The target is a YCII-related domain-containing protein.

Target sequence: MATEQYFIIVPDLPSAPRLAVRPKHFAKISQESPTSLPRTLFGGAYLSSQPTPEATSTPEKWPFAGSSLVLELPAGSGEGAVKEWLKNDPYSTGGVWDWENARIFKFKAGVSNVKELSTGGAAAVATASGDGETEA

Starting binder sequence: SNYYFFYFSEFLRKLRELINLIKSGNYSEEELRKKFEKVMEEARKDPDQAETLLYALGEFGKKSKVAKKLYYEVKKEFFGN

Folding the sequences together gives this model.
Amino acid sequence: MATEQYFIIVPDLPSAPRLAVRPKHFAKISQESPTSLPRTLFGGAYLSSQPTPEATSTPEKWPFAGSSLVLELPAGSGEGAVKEWLKNDPYSTGGVWDWENARIFKFKAGVSNVKELSTGGAAAVATASGDGETEA
Amino acid sequence: SNYYFFYFSEFLRKLRELINLIKSGNYSEEELRKKFEKVMEEARKDPDQAETLLYALGEFGKKSKVAKKLYYEVKKEFFGN
């Protein structure tokens, strides 16, 4: 099946309740099939600064600024489908993501050196770019 | 650099493995219990992971009796029912 990819950067809203909503967000990600589309190829939170060694034991003190992720969809889906998929995410419905300031880029993966963090859907994960399970 | 980053990613990996095992419908009770206990070990390390596990099994439990039974075990252990 022909596919297309998108790179998304979505800032957190001011005073976003990211940590309160995060269990719902990760629960939704845990339900995603590694072989069904749309799927998250990579995801994570971006930070305003790197955490200090002390902060690494207290994730609620991390300086979260937003999310970044790579989605894969069927070819011809378009940016509108990306937006619809992500607007149903708990971070959207729960008031975390600032869609007014989001950026969505058509994406072509070039290089991946990210160590695989998941064994779910092992055949698909082993043969494709890693499917991130970090905060996104 | 990143003990919590790897630690949290381990939990999600094991959680996805558990969910995929249940969806497969092809497992022994021993295999299910082993996978579930691995997820529980991770969940005990961080309340955020325990809450994630509860939410995931709650949603999956709407369409899986096995997941619903595990949901109540998680609720009992971490949240006092």
């Amino acid at each position: 099946m022909a596919t297309e990819q998108y790179f998304i950067i979505v800032p957190d809203l001011p005073s976003a309740p990211r940590l309160a909503v995060r269990p719902k967000h990760f629960a939704k990600i845990s339900q995603e099939s590694p072989t069904s589309l749309p799927r998250t190829l990579f995801g994570g939170a971006y930070l305003s600064s790197q955490p200090t060694p002390e902060a690494t034991s207290t994730p609620e003190k991390w300086p979260f600024a937003g999310s970044s992720l790579v989605l894969e969809l069927p070819a011809g889906s378009g940016e509108g489908a990306v937006k619809e998929w992500l607007k149903n995410d708990p971070y959207s419905t729960g008031g975390v993501w600032d869609w007014e300031n989001a950026r969505i880029f058509k994406f072509k993966a070039g290089v991946s050196n990210v160590k695989e963090l998941s064994t779910g859907g092992a055949a698909a994960v082993a043969t494709a770019s890693g499917d991130g399970e970090t905060e996104a | 650099s990143n003990y919590y980053f790897f630690y949290f990613s381990e939990f999600l990996r094991k959680l996805r493995e558990l969910i995929n095992l249940i969806k497969s419908g092809n497992y022994s009770e021993e295999e299910l219990r082993k996978k579930f206990e691995k997820v529980m070990e991770e969940a005990r390390k961080d309340p955020d992971q325990a809450e994630t596990l509860l939410y995931a099994l709650g949603e999956f439990g709407k369409k899986s009796k096995v997941a619903k039974k595990l949901y109540y075990e998680v609720k009992k252990e971490f949240f006092g029912n």

All structures and binding outcomes here are computer predictions from a modelled interface, not measurements.

## Candidate 1

E10Q leaves predicted affinity about the same. Neither glutamate nor glutamine at this site in the binder's first helix holds a steady target contact, so the charge seems to matter little, although the pose shifts. The starting design remains the parent sequence.

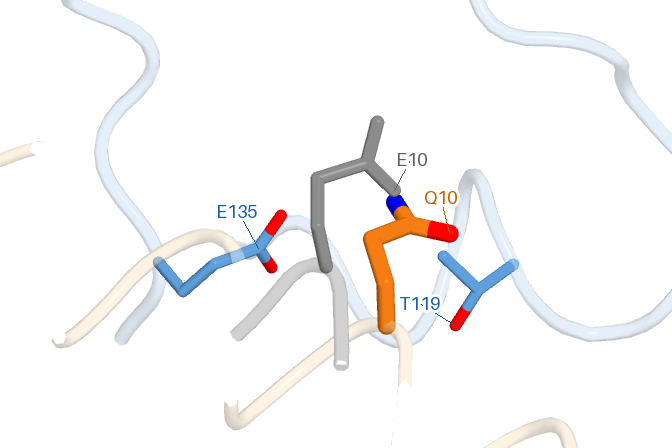
E10Q near target T119 and E135, with the old side chain gray, the new one orange and target residues blue. Each close-up shows one of several predicted models, with close polar atoms joined by dashes; the text goes by what most predictions agree on, which may be fewer bonds.

## Candidate 2

L15F/R16E is predicted to weaken binding sharply. In the parent sequence, both first-helix residues rest against target S30, and R16 forms a salt bridge with target E133. The candidate has no reliable pose. Crowding by phenylalanine or repulsion from the reversed charge could each be responsible.

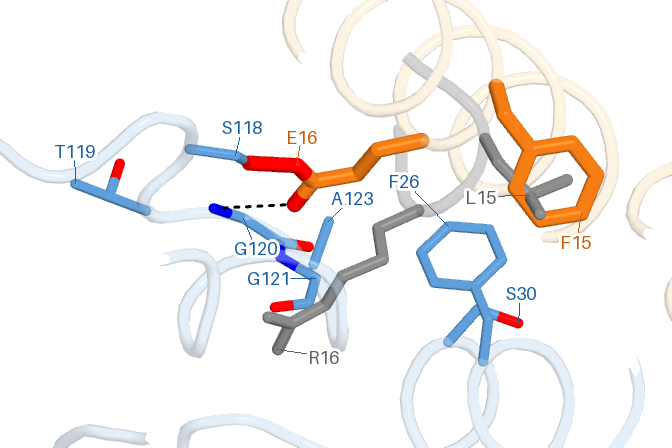
L15F/R16E with target residues including F26 and S30.

## Candidate 3

R16E/E51A/F60M ranks far worse. Besides reversing the charge at 16, it alters two residues in the binder's third helix: E51, which lies against target P23, and F60, which grazes target Q31. The model cannot place it confidently. R16E, shared with candidate 2, is a suspect but never appears alone.

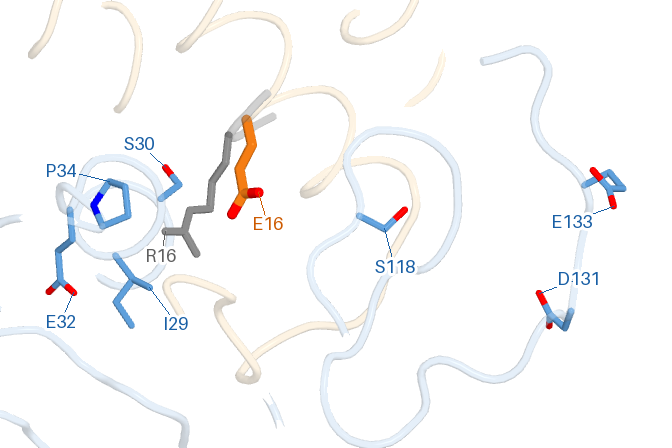
R16E with target residues including S30, E32 and E133.

## Candidate 4

R13L/L15I is expected to hurt binding. Binder R13 has no stable target contact, whereas L15 meets target S30. Isoleucine branches nearer the backbone and may fit there less well, but the new pose is too uncertain to tell.

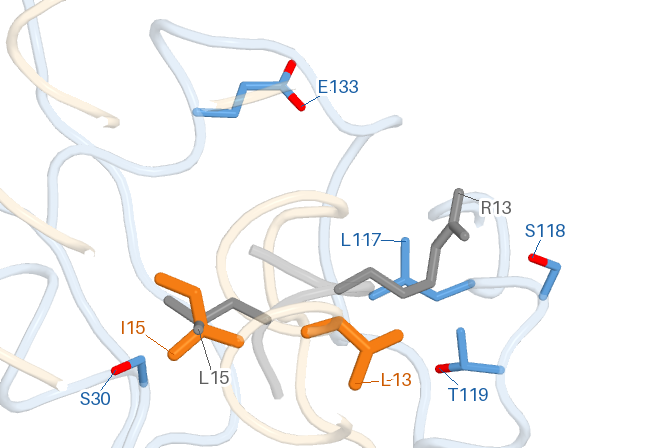
R13L/L15I with target residues including S30, L117 and E133.

## Candidate 5

Predicted affinity is higher with D48E/A56S, both in the third helix. The pose shifts, and the longer E48 keeps the salt bridge to target R22 while also nestling against R22 and P23. Binder S56 retains alanine's contact with target A27 and its backbone hydrogen bond to Q31, and adds hydrogen bonds to S30 and Q31. Extra reach and a small hydroxyl group could both contribute. This becomes the parent sequence.

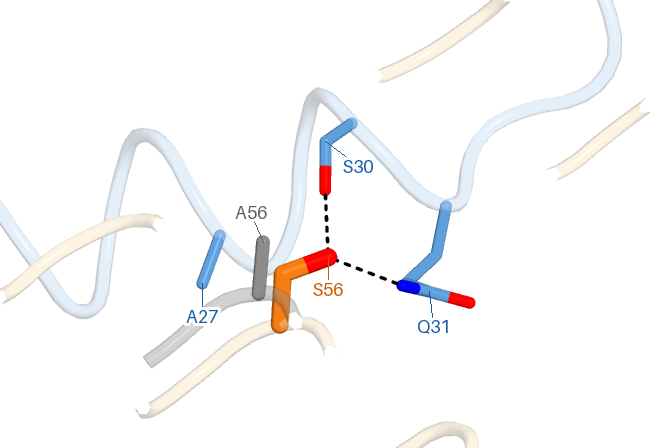
A56S with target A27, S30 and Q31.

## Candidate 6

F6K/T52S/F60N ranks much worse, with no trustworthy pose. Binder T52 sits against target P23, F26 and A27, and serine lacks the methyl group that probably suits this nonpolar patch. F6 and F60 have little or no target contact, but making them polar might disturb the binder's own fold.

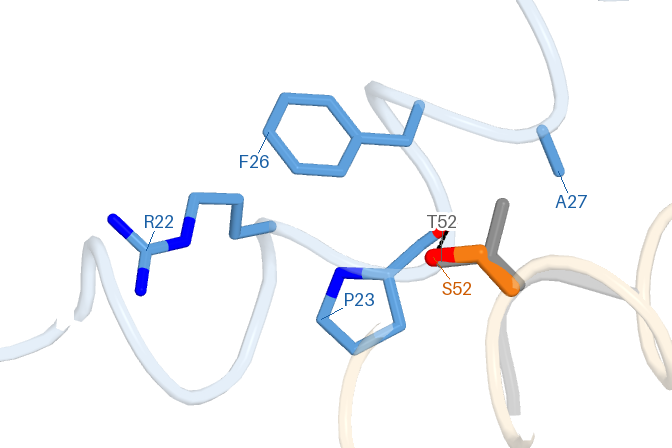
T52S with target R22, P23, F26 and A27.

## Candidate 7

With F8H/I19E, predicted affinity is much lower. In the parent sequence, F8 touches target F26 and T134, and I19 touches target S30. Both first-helix sites become more polar, and a charge at 19 may be costly to bury, though no dependable pose emerges to show this.

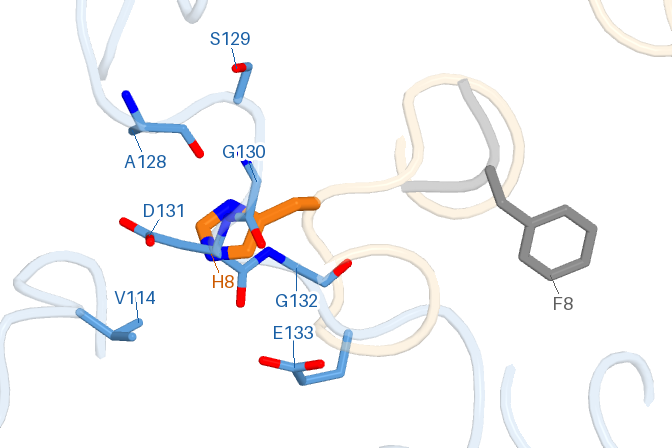
F8H, laid onto the earlier design's pose, with target residues including V114, D131 and E133.

## Candidate 8

L15R/E51R is predicted to weaken binding greatly, and its placement is unresolved. Long, positive side chains replace the binder's contacts with target S30 and P23. R15 may be hard to accommodate in leucine's space, and R51 could be repelled by target R22 or K24.

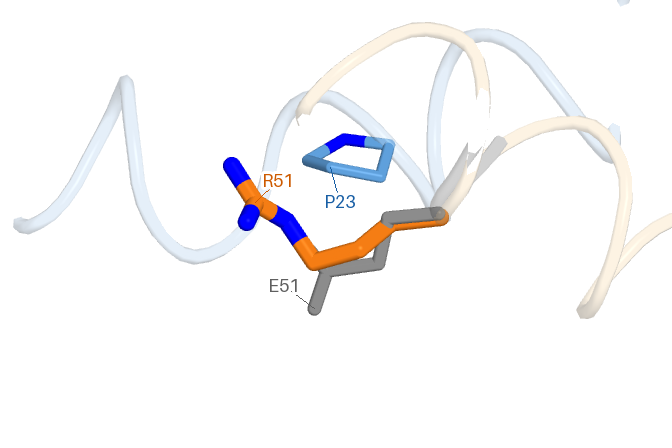
E51R, laid onto the earlier design's pose, with target P23.

## Candidate 9

I19L/T52M ranks far below the parent sequence. Leucine changes the shape that faces target S30, and methionine puts a longer chain where threonine meets target P23, F26 and A27. No convincing pose results. Both replacements are hydrophobic, so fit may matter more than greasiness.

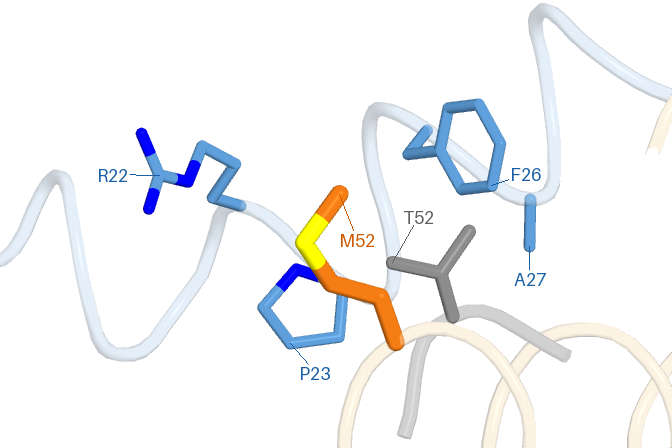
T52M with target R22, P23, F26 and A27.

## Candidate 10

Y4E/F8I/E48D lowers predicted affinity. In a shifted pose, binder position 4 loses target P59, and position 8 loses target F26 and T134. The shorter D48 still forms the salt bridge with target R22 but gives up the close fit against R22 and P23. Any of these losses could matter.

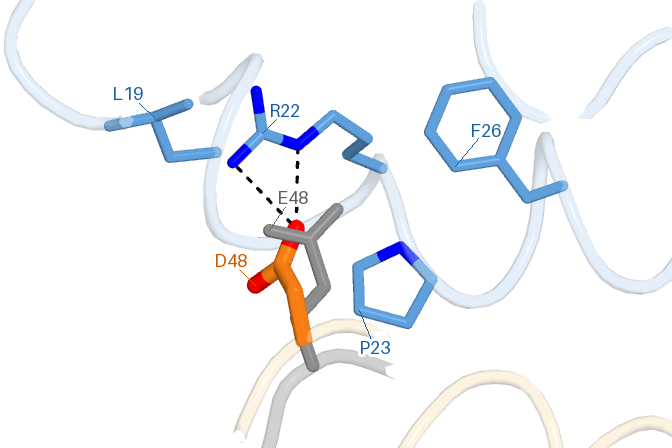
E48D with target L19, R22, P23 and F26.

## Candidate 11

I19Q/E51A ranks worse. Binder Q19 trades isoleucine's packing against target S30 for a hydrogen bond to its backbone, while A51 still touches target P23. The pose moves, bringing binder Y4 against target E60. The new contacts apparently do not repay the loss of nonpolar surface at 19, of glutamate at 51, or both.

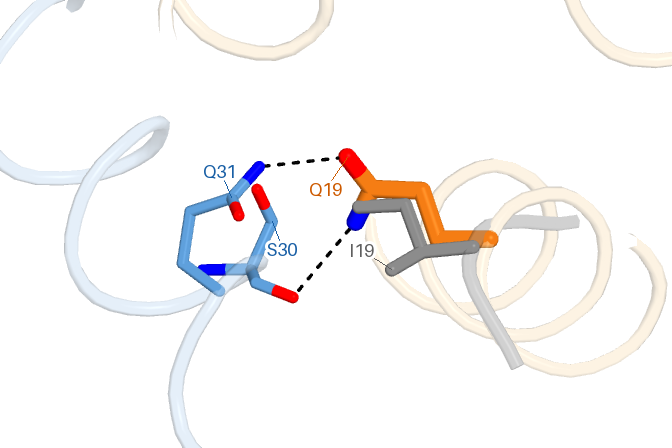
I19Q with target S30 and Q31.

## Candidate 12

F8Y/Y55A is expected to hurt binding. Binder Y8 keeps target F26 but loses T134. In the third helix, Y55 lies across target P23 and K24, whereas alanine only brushes P23 and A27. The pose shifts, and binder S56 loses a hydrogen bond to target Q31. Removing the broad ring at 55 is a plausible cause.

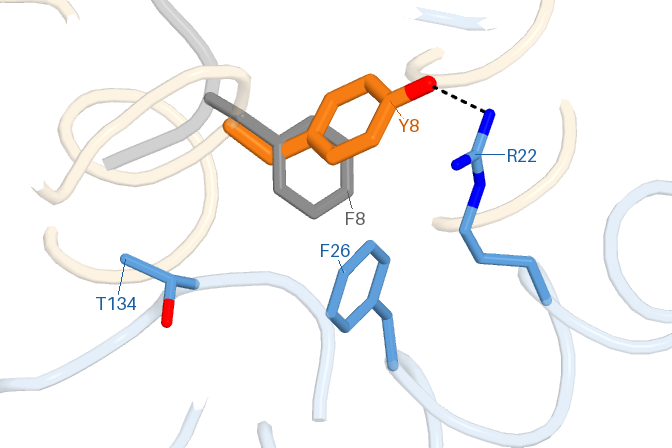
F8Y with target R22, F26 and T134.

## Candidate 13

F6Y/F8Q/R16M is predicted to strengthen binding. Binder Y6 now skims target F42, while Q8 loses target F26 and only just reaches T134. M16 stays against target S30 without arginine's hydrogen bond to the E32 backbone. As the pose shifts, binder Y3 meets target L117 and binder L12 meets target S30. The mutated residues' own contacts do not explain the gain, which may come from this reseating. All three mutations enter the parent sequence.

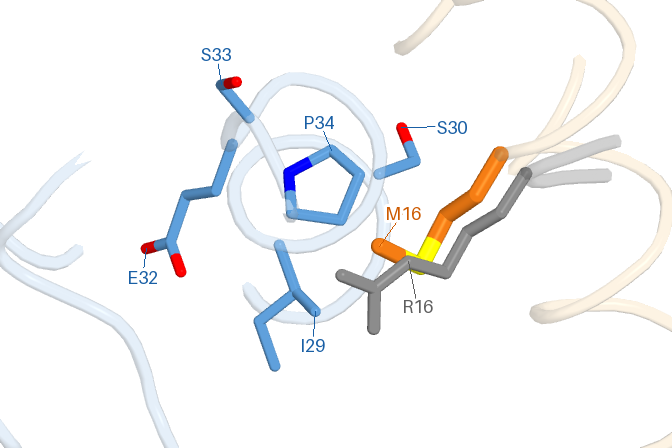
R16M with target I29, S30, E32, S33 and P34.

## Candidate 14

F60A ranks better. Both side chains make only glancing contact with target Q31, but the binder settles differently. Its I19 moves from target S30 to Q31, its E59 also meets Q31, and its N20 hydrogen-bonds to the target's E32 backbone. Binder Y3 leaves target L117, and binder T52 leaves target A27. Removing the ring probably lets the binder close around Q31. The mutation is carried forward.

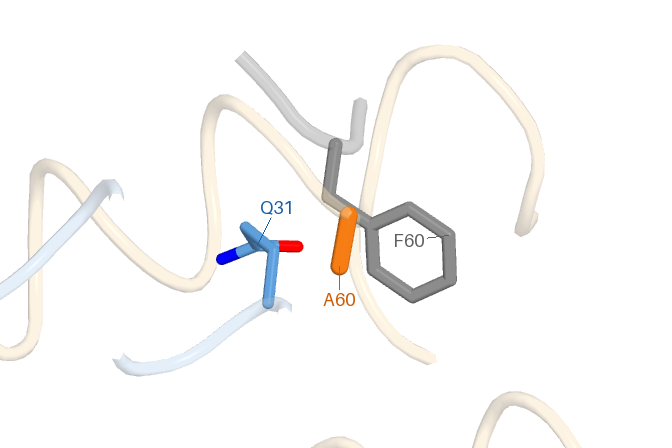
F60A with target Q31.

## Candidate 15

Predicted affinity falls steeply with E17S/S56K, and the pose becomes unreliable. Binder E17 has no lasting target contact, but S56 sits against target A27 and hydrogen-bonds to S30 and Q31. Lysine is probably too long for that space, making it the likelier cause.

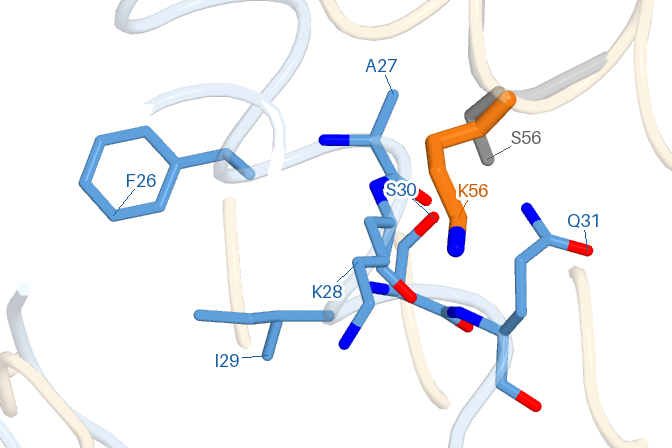
S56K, laid onto the earlier design's pose, with target residues including A27, S30 and Q31.

## Candidate 16

L12M/L15F/T52I is expected to hurt binding badly. In the parent sequence, L12 meets target F26, L15 meets target S30, and T52 meets target P23 and F26. Reshaping all three leaves no credible pose, perhaps because the helices cannot accommodate the added bulk.

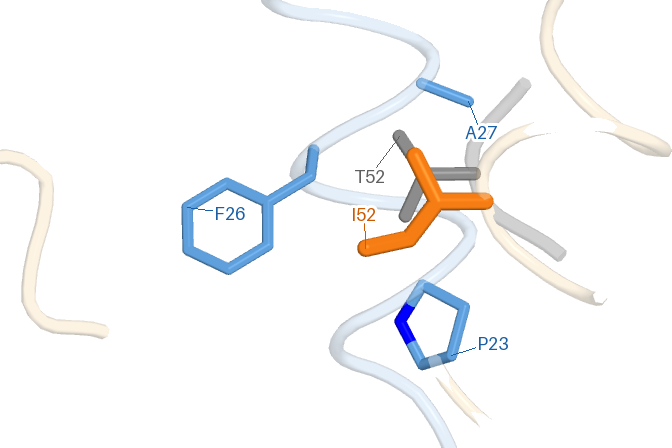
T52I with target P23, F26 and A27.

## Candidate 17

Y4V/Y55W/S56T ranks far worse. Binder position 4 goes from no steady contact to a faint one with target A45, and W55 keeps target K24 but loses P23. T56 retains target A27 and the backbone hydrogen bond to Q31, but loses serine's other bonds to S30 and Q31. In the shifted pose, binder E48 gains packing against target R22, while binder I19 and N20 lose their hold on target Q31, E32 and S33. The larger residues at 55 and 56 may push the binder out of register.

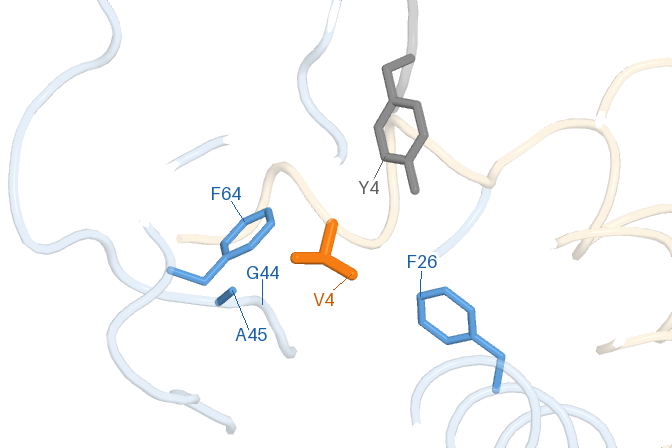
Y4V, with the old binder laid onto the new pose, and target F26, G44, A45 and F64.

## Candidate 18

E48S/A60F leaves predicted affinity far lower. Binder S48 cannot form the salt bridge to target R22 and hardly reaches P23. With F60 back, still only grazing target Q31, binder I19 returns from Q31 to S30, T52 regains target A27, and N20 loses target E32 and S33. This undoes much of the rearrangement in candidate 14, and the lost charge pair probably adds to the cost.

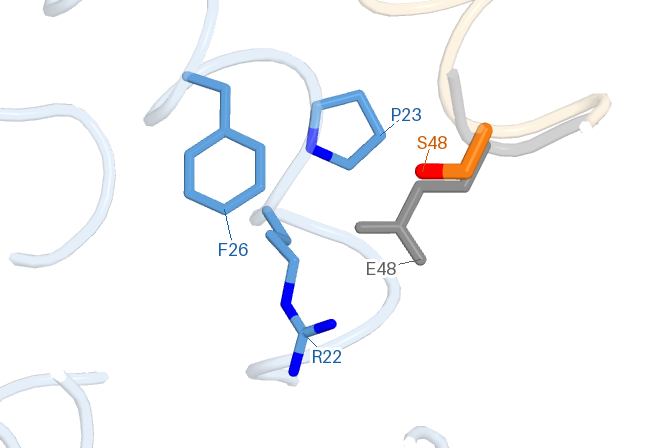
E48S with target R22, P23 and F26.

## The final design

Candidate 14 is the best overall. It carries F6Y/F8Q/R16M/D48E/A56S/F60A, ranks far better than the start and has a confidently predicted interface.

Final binder sequence: SNYYFYYQSEFLRKLMELINLIKSGNYSEEELRKKFEKVMEEARKDPEQAETLLYSLGEAGKKSKVAKKLYYEVKKEFFGN

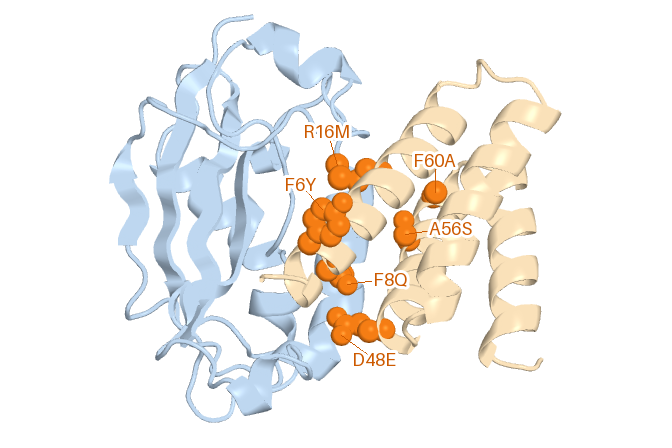
The whole final complex, with the target pale blue, the binder pale orange and side chains that differ from the start as orange spheres.

## What this target wants

The predictions favor a binder whose first and third helices cradle the target's helical stretch from R22 to Q31 and reach the loop at E32 and S33. Most mutations come in groups, so single-position preferences are largely inferred.

On the third helix, they favor glutamate at 48 to pair with target R22, with E51 and the ring of Y55 against target P23. Threonine suits 52, beside target P23 and F26, and serine suits 56, where it hydrogen-bonds to target S30 and Q31. Alanine over phenylalanine at 60 is the one gain shown in isolation.

On the first helix, they favor leucines at 12 and 15 and methionine at 16 along target F26 and S30, with isoleucine at 19 against target Q31. Binder N20 and K23 supply hydrogen bonds to the target backbone at E32 and Q31, respectively. Position 8 need not be aromatic, since Q8 meets target F26 in the final model.

The predictions argue against added bulk at binder positions 15, 52, 56 and 60, negative charge at 16 or 19, shortening E48 and replacing Y55. Even conservative swaps in this core appear in candidates that rank worse, suggesting that precise shape matters as much as chemical class.